The target is a bacterial DUF488 domain-containing protein.

Target sequence: MEVVIKRIYSNADAGDGARVLIDRLWPRGVRKEAAEIDLWLKSAAPSPELRTRWHADPAGHEPEHFAAFAAAYREELSQGEARDAVDQLVQLARNSKRLTLLYASRNETTNHAMVLRDAVLQRAAESGAELFSENLA

Starting minibinder: NEEEEEEEIEEALLQRIRENPIKAMESFSLDEFNMAFDALKKLSPEEAKEFYEMFKKALKKVKNPKAKKRIKILIYMLQSKLENQ

Modelled complex:
Amino acid sequence: MEVVIKRIYSNADAGDGARVLIDRLWPRGVRKEAAEIDLWLKSAAPSPELRTRWHADPAGHEPEHFAAFAAAYREELSQGEARDAVDQLVQLARNSKRLTLLYASRNETTNHAMVLRDAVLQRAAESGAELFSENLA
Amino acid sequence: NEEEEEEEIEEALLQRIRENPIKAMESFSLDEFNMAFDALKKLSPEEAKEFYEMFKKALKKVKNPKAKKRIKILIYMLQSKLENQ
């Protein structure tokens, strides 16, 4: 399985596999009828509170500030609806040649999509190990 | 009454799926598909299993690539839900 991130404004490619939008708000300038999105999974996006806090920080993309955001987001992804969303993404990734996580943010190197991608990959690895352990117990 | 309106819409979408799952997946807008996805996720295990079996049968017959992909997404979600019960 392969999990990648891609701006929604980039052209869709047949090799993108499952195309999932992981922003809470619909991207500006994209018509829903024309969008090539298989699923809009809002529950995978940062909470409204966390998103507001991150957007209010003018230095949010600085390493320490982004690290704090990423830690908070990872914590959200470990429980509740966000945890369920990560599990859904893992299932899509395991059953697709590629899972492409779509986002609107202009910053392609410090964004929530890269944090989510790593969380999905980590959960997929843990799920495999966890399943093996449950079979032995 | 936003909650009541949403619930009514969700029930109508599930009914359209029951009537013809392939046609529903072909015709649903992205918003309708997302609402159906969320509605199916909230179902009881018994109801979820009914839809799961329905989609498994539909997958064998579906020709339209978009509908096929949507049906697979729903199967994987329902399978995960039922396995985590």

Every structure and every verdict on binding here comes from computation, and none from experiment.

We begin with two replacements in the binder, methionine in place of Phe37 and aspartate in place of Ser80. Phe37, on helix 3, rests against the target's Leu39 and Gln88, while Ser80, on helix 5, touches its Gln91. Predicted binding is far worse than that of our reference, the best design so far, which here is the starting sequence. Methionine keeps only Leu39, and aspartate hardly reaches Gln91. The binder's Lys41 gains a hydrogen bond to the target's Gln88, but that apparently cannot make up for the lost packing. Either replacement could be responsible, and we keep neither.

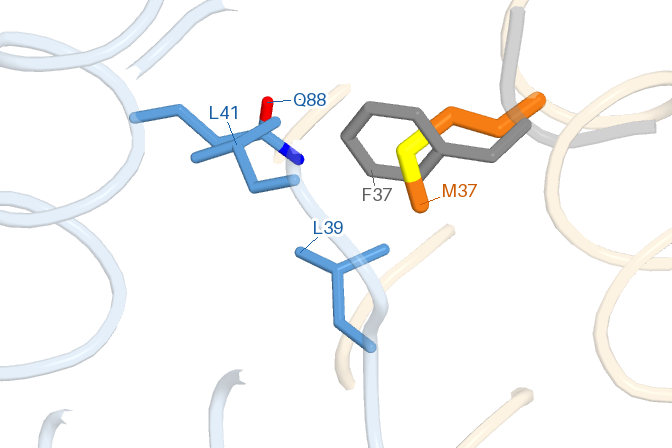
Methionine in place of binder Phe37, with the old side chain gray, the new one orange, and the target's Leu39, Leu41 and Gln88 blue. Here and below, any dashes link polar atoms that lie close in one sampled model; a bond that most other predictions lack is treated as absent in the text.

The next candidate has aspartate in place of Leu30, a helix 3 residue that lies against the target's Trp26 and Ile37. Binding is predicted to be much weaker. Aspartate only grazes the target, and the whole binder shifts, bringing its Leu59 and Lys72 onto the target's Leu136 and pulling its Ser80 off Gln91. The likely reason is that a short, charged side chain cannot cover a hydrophobic patch.

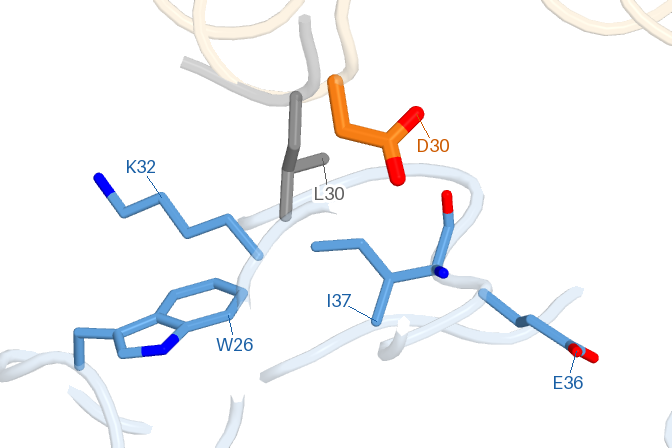
Aspartate in place of binder Leu30, with the target's Trp26, Lys32, Glu36 and Ile37.

Now take arginine in place of Lys69, on helix 5. The lysine forms a salt bridge with the target's Asp38 and a hydrogen bond to the backbone of its Gly17. The modelled interface is plausibly less stable. Arginine keeps the salt bridge but loses the backbone bond. Charge alone seems insufficient here, perhaps because lysine's compact tip can reach both partners where arginine's broad one cannot.

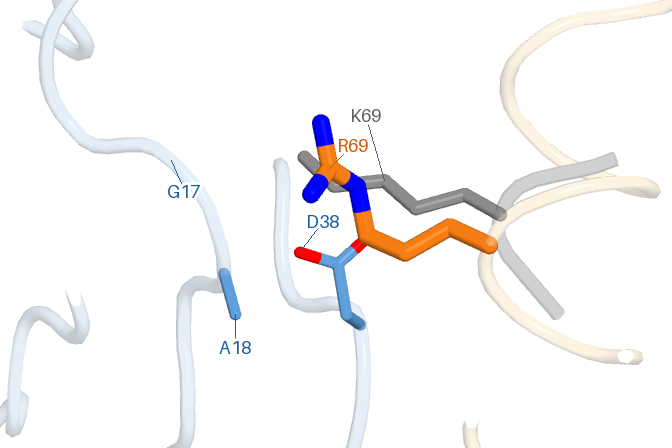
Arginine in place of binder Lys69, with the target's Gly17, Ala18 and Asp38.

Here we have tyrosine in place of Asn34 and glutamine in place of Glu83. Asn34, on helix 3, sits against the target's Trp40 and hydrogen-bonds to its backbone; Glu83, on helix 5, only brushes the target's Gln91. The model reports impaired binding. Tyrosine touches Trp40 and Lys42 of the target without making the backbone bond, while glutamine finds a new one at the target's Phe132. We can suspect the bond lost at position 34, though this pair cannot establish it.

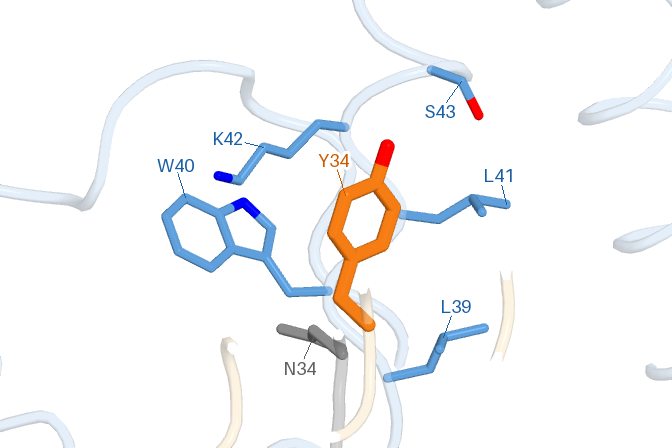
Tyrosine in place of binder Asn34, with the target's stretch from Leu39 to Ser43.

Consider phenylalanine in place of Leu30, together with threonine in place of Lys41. The leucine covers the target's Trp26 and Ile37, and the lysine, also on helix 3, just reaches its Ser43 and Gln88. This candidate's predicted binding is better than the reference's. Phenylalanine keeps the leucine's partners, adds the target's Lys32 and Trp40, and makes a backbone hydrogen bond with its Glu33. Farther away, the binder's Asn84 bonds to the target's Asp87. Since threonine has little contact, the larger ring filling the hydrophobic patch is the likelier explanation, but the two are not tested apart. Both go forward in the new reference.

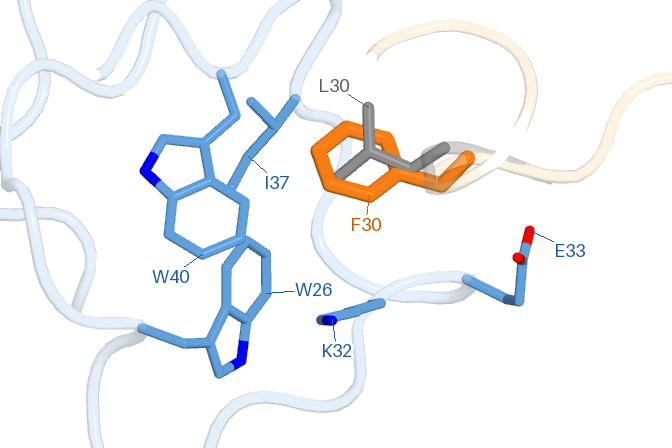
Phenylalanine in place of binder Leu30, with the target's Trp26, Lys32, Glu33, Ile37 and Trp40.

Next door, we try tryptophan in place of Asp31, which forms a salt bridge with the target's Lys32. Computed binding is weaker. Tryptophan lies against Lys32 and the target's Trp40, but the added surface apparently does not repay the loss of a polar partner for the lysine.

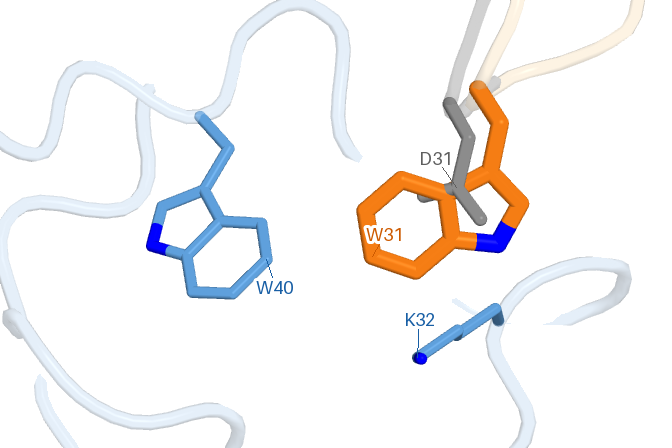
Tryptophan in place of binder Asp31, with the target's Lys32 and Trp40.

We return to the binder's hydrogen bond with the backbone of target Trp40, this time with only leucine in place of Asn34. The predicted interface is plausibly less stable. Leucine touches the target's Leu39 and Trp40, but its side chain cannot hydrogen-bond, and the binder's Phe30 and Asp31 no longer pack against the target's Lys32. Because leucine is close to asparagine in size, this points to the amide as what matters.

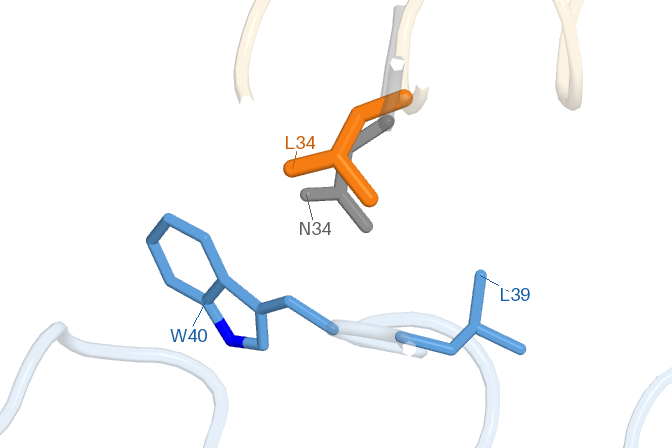
Leucine in place of binder Asn34, with the target's Leu39 and Trp40.

The following candidate carries histidine in place of Phe30 and asparagine in place of Asp31. In the reference, the phenylalanine spans the target's Trp26, Lys32, Ile37 and Trp40, and the aspartate pairs with Lys32. The prediction is impaired binding. Histidine holds Trp26 and Ile37 and bonds to the Lys32 backbone, but gives up Trp40. The new asparagine turns toward the target's Trp40 and Lys42, and the binder's Asn34 and Asn84 lose their hydrogen bonds. A smaller, more polar ring may suit the patch less well, although both replacements could contribute.

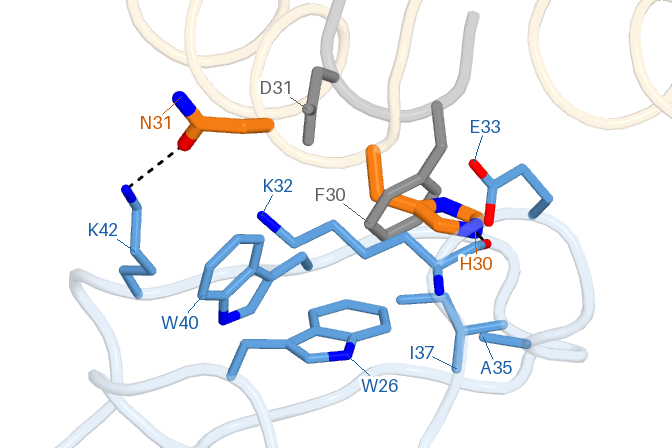
Histidine in place of binder Phe30 and asparagine in place of Asp31, with target residues including Trp26, Lys32, Ile37, Trp40 and Lys42.

Now we put methionine in place of Asn34 and threonine in place of Glu83. In this reference they hydrogen-bond to the target's Trp40 backbone and its Gln91, respectively. Modelled binding is worse than the reference's. Methionine settles on the target's Leu39 and Trp40 without the bond, and threonine makes no lasting contact. The effects are mixed together, but tyrosine, leucine and methionine at position 34 all tell a consistent story: packing does not seem to replace that backbone bond.

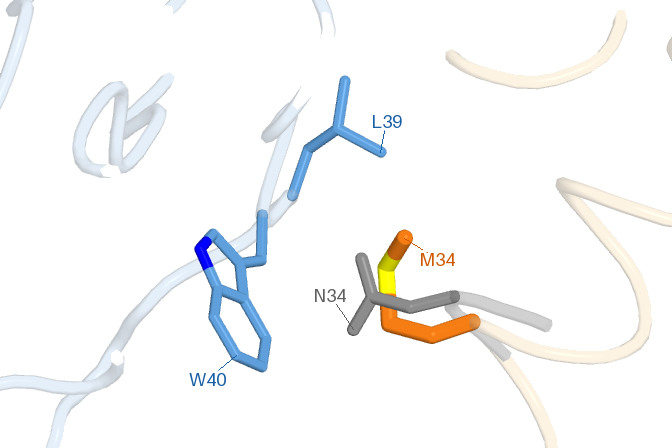
Methionine in place of binder Asn34, with the target's Leu39 and Trp40.

In the loop just before helix 3, we try lysine in place of Ser29, which skims the target's Glu33. Expected binding is about the same. Lysine also only skims the glutamate, so an opposite charge nearby does not guarantee a salt bridge. The reference stays.

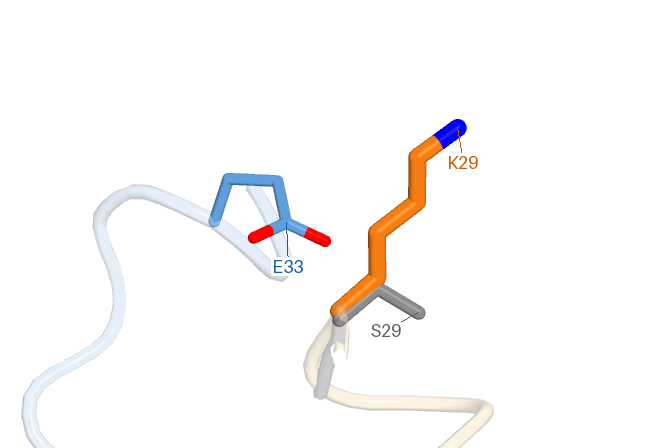
Lysine in place of binder Ser29, with the target's Glu33.

Next, two acids become amides, with asparagine in place of Asp31 and glutamine in place of Glu83. Their partners on the target are Lys32 and Gln91. The computed interface is plausibly as stable as before. Asparagine hydrogen-bonds to Lys32, while glutamine has little hold on Gln91. A neutral polar partner may therefore be enough for the lysine, which shifts suspicion toward histidine in the earlier pair. We carry neither amide forward.

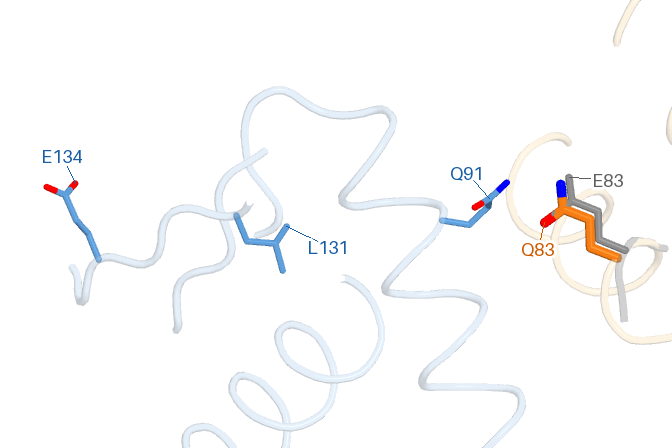
Glutamine in place of binder Glu83, with the target's Gln91, Leu131 and Glu134.

What about tyrosine in place of Phe37? In the reference, this ring sits against the target's Leu39, Leu41 and Gln88. The model gives improved binding. Tyrosine preserves that packing and adds a hydrogen bond to Gln88, and the binder's Tyr76 gains contact with the target's Leu92. The site appears to suit a ring for its leucines and a hydroxyl for its glutamine. This candidate becomes the reference.

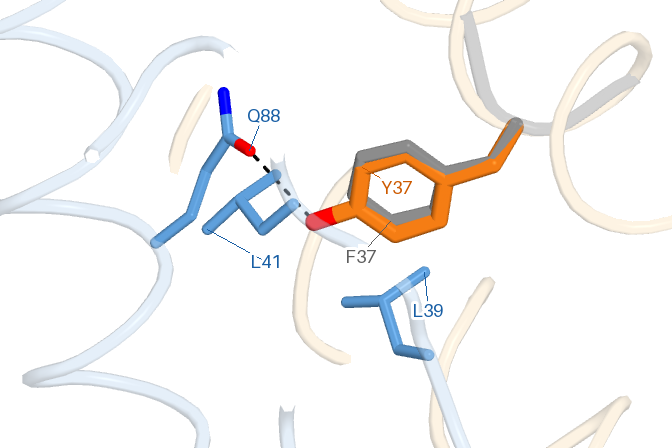
Tyrosine in place of binder Phe37, with the target's Leu39, Leu41 and Gln88.

On helix 5, we put asparagine in place of Met77, which leans on that same target Gln88. Predicted binding falls below the reference's. The shorter side chain scarcely reaches Gln88. Binder Tyr37 also loses the target's Leu41, Tyr76 loses Leu92, and Gln79 loses its bond to Gln91. Methionine's long nonpolar chain may be supporting the contacts around it.

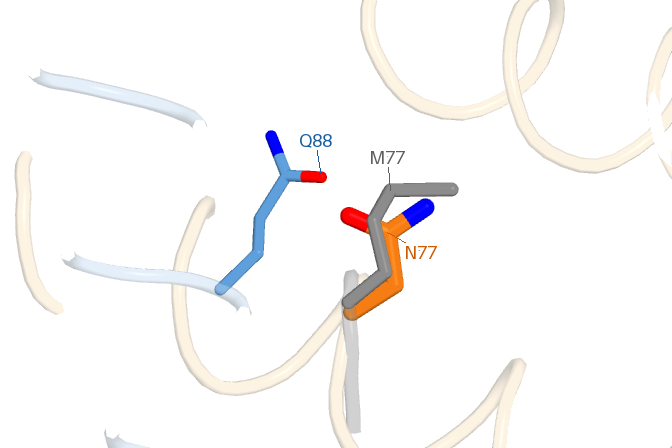
Asparagine in place of binder Met77, with the target's Gln88.

Over on helix 1, we have lysine in place of Glu7, which makes no sustained contact with the target. Computed binding is essentially the same. Lysine makes none either, which probably explains why reversing the charge matters so little. We leave the reference as it is.

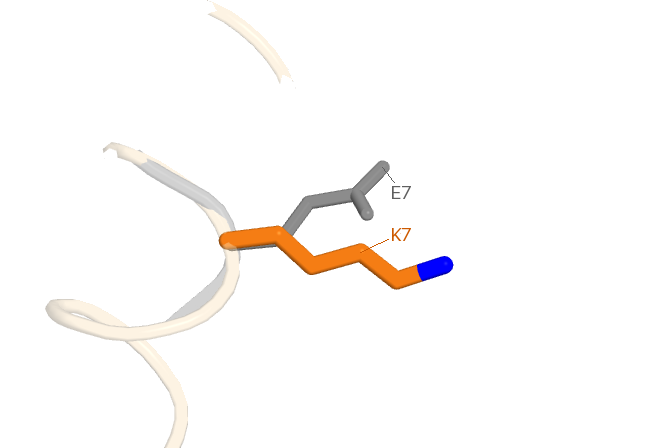
Lysine in place of binder Glu7, with no target residue near enough to be drawn.

Back on helix 5, take arginine in place of Ile73 and leucine in place of Gln79. The isoleucine rests on the target's Asp38, and the glutamine hydrogen-bonds to its Gln91. The modelled interface is plausibly far less stable. Arginine gains a salt bridge with Asp38 and touches the target's Leu92, but leucine cannot keep the Gln91 bond. Binder Lys69 loses its bond to the target's Gly17, and both Tyr37 and Tyr76 lose a leucine contact. Arginine may crowd a site that Lys69 already serves, though we cannot divide the blame.

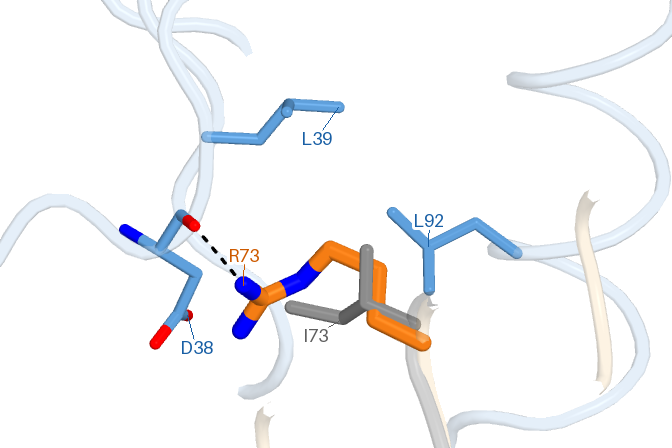
Arginine in place of binder Ile73, with the target's Asp38, Leu39 and Leu92.

Now we try glutamate in place of Gln79, the binder's hydrogen-bonding partner for target Gln91. The model reports essentially unaltered binding. Glutamate has the same reach and still makes the bond, so charge seems unimportant here. It is not carried forward.

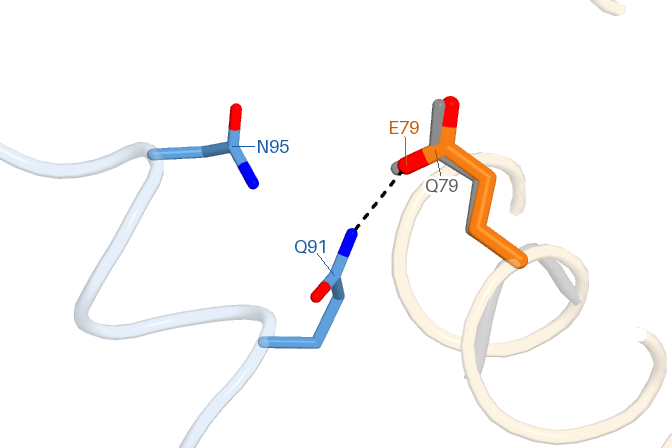
Glutamate in place of binder Gln79, with the target's Gln91 and Asn95.

Another candidate combines tyrosine in place of Phe33 with glutamate in place of Gln79. Phe33, on helix 3, now only grazes the target's Asp38 and Leu39, while Gln79 bonds to its Gln91. Predicted binding is on par with the reference's. Glutamate again keeps the bond, and tyrosine stays as marginal as phenylalanine, its hydroxyl apparently finding no partner on the target. The reference stands.

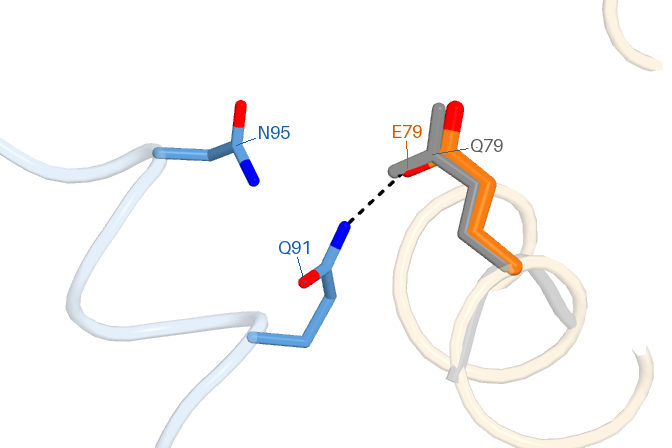
Glutamate in place of binder Gln79 in this paired candidate, with the target's Gln91 and Asn95.

Then we have methionine in place of Phe33 and arginine in place of Tyr76. The phenylalanine is at the fringe of the interface, and the tyrosine, on helix 5, covers the target's Leu92 and Asn95. Expected binding is much weaker. Methionine merely brushes the target's Asp38. Arginine keeps both of the tyrosine's partners and even bonds to the Asn95 backbone, so the local contacts do not explain the drop. Elsewhere, binder Asp31, Tyr37 and Gln79 each lose a contact, suggesting that one or both rings help seat the helices.

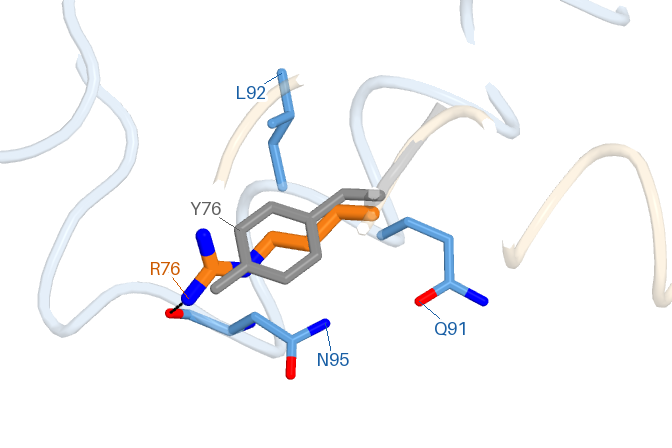
Arginine in place of binder Tyr76, with the target's Gln91, Leu92 and Asn95.

We turn to threonine in place of Ser29 and arginine in place of Lys49. The serine lightly touches the target's Glu33, and the lysine, on helix 4, has no regular partner on the target. The predicted interface is plausibly as stable as before. Neither new residue holds a contact, as we might expect of positions outside the main interface, and neither is kept.

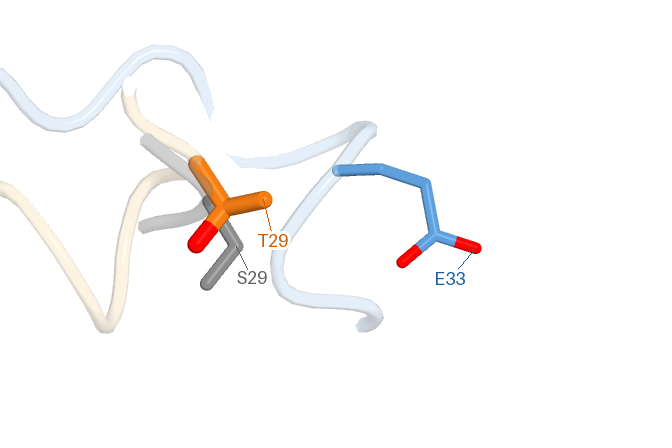
Threonine in place of binder Ser29, with the target's Glu33.

The best design overall has phenylalanine in place of Leu30, tyrosine in place of Phe37 and threonine in place of Lys41. It is predicted to bind far better than the starting design, with a confidently modelled interface.

Final sequence: NEEEEEEEIEEALLQRIRENPIKAMESFSFDEFNMAYDALTKLSPEEAKEFYEMFKKALKKVKNPKAKKRIKILIYMLQSKLENQ

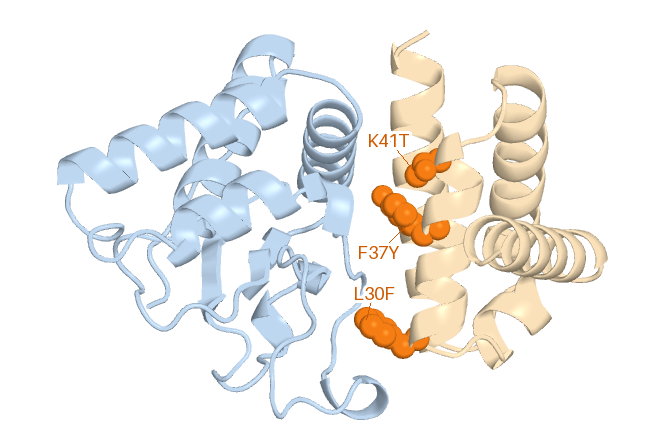
The whole final complex, with the target pale blue, the binder pale orange and the side chains that differ from the start as orange spheres.

So what does this target want? The predictions favor an interface carried by binder helices 3 and 5. On helix 3, they favor a large hydrophobic ring at position 30 for the patch around the target's Trp26, Ile37 and Trp40, and aspartate or asparagine at 31 for its Lys32. They favor asparagine at 34 for the target's Trp40 backbone, and tyrosine at 37 to cover its Leu39 and Leu41 while bonding to Gln88.

On helix 5, they favor lysine at 69 for the target's Asp38 and Gly17, methionine at 77 against its Gln88, and glutamine or glutamate at 79 for its Gln91. The binder's Ile73, Tyr76 and Ser80 look worth keeping, though each is changed only in a pair, and its Asn84 adds a bond to the target's Asp87. Binder positions 7, 29 and 49 tolerate the replacements tried.

The predictions argue against an acid at binder position 30, tryptophan at 31, trading away the backbone bonds at 34 and 69, and a short polar residue at 77. They also caution that a new salt bridge or extra packing counts for little when the surrounding contacts come apart.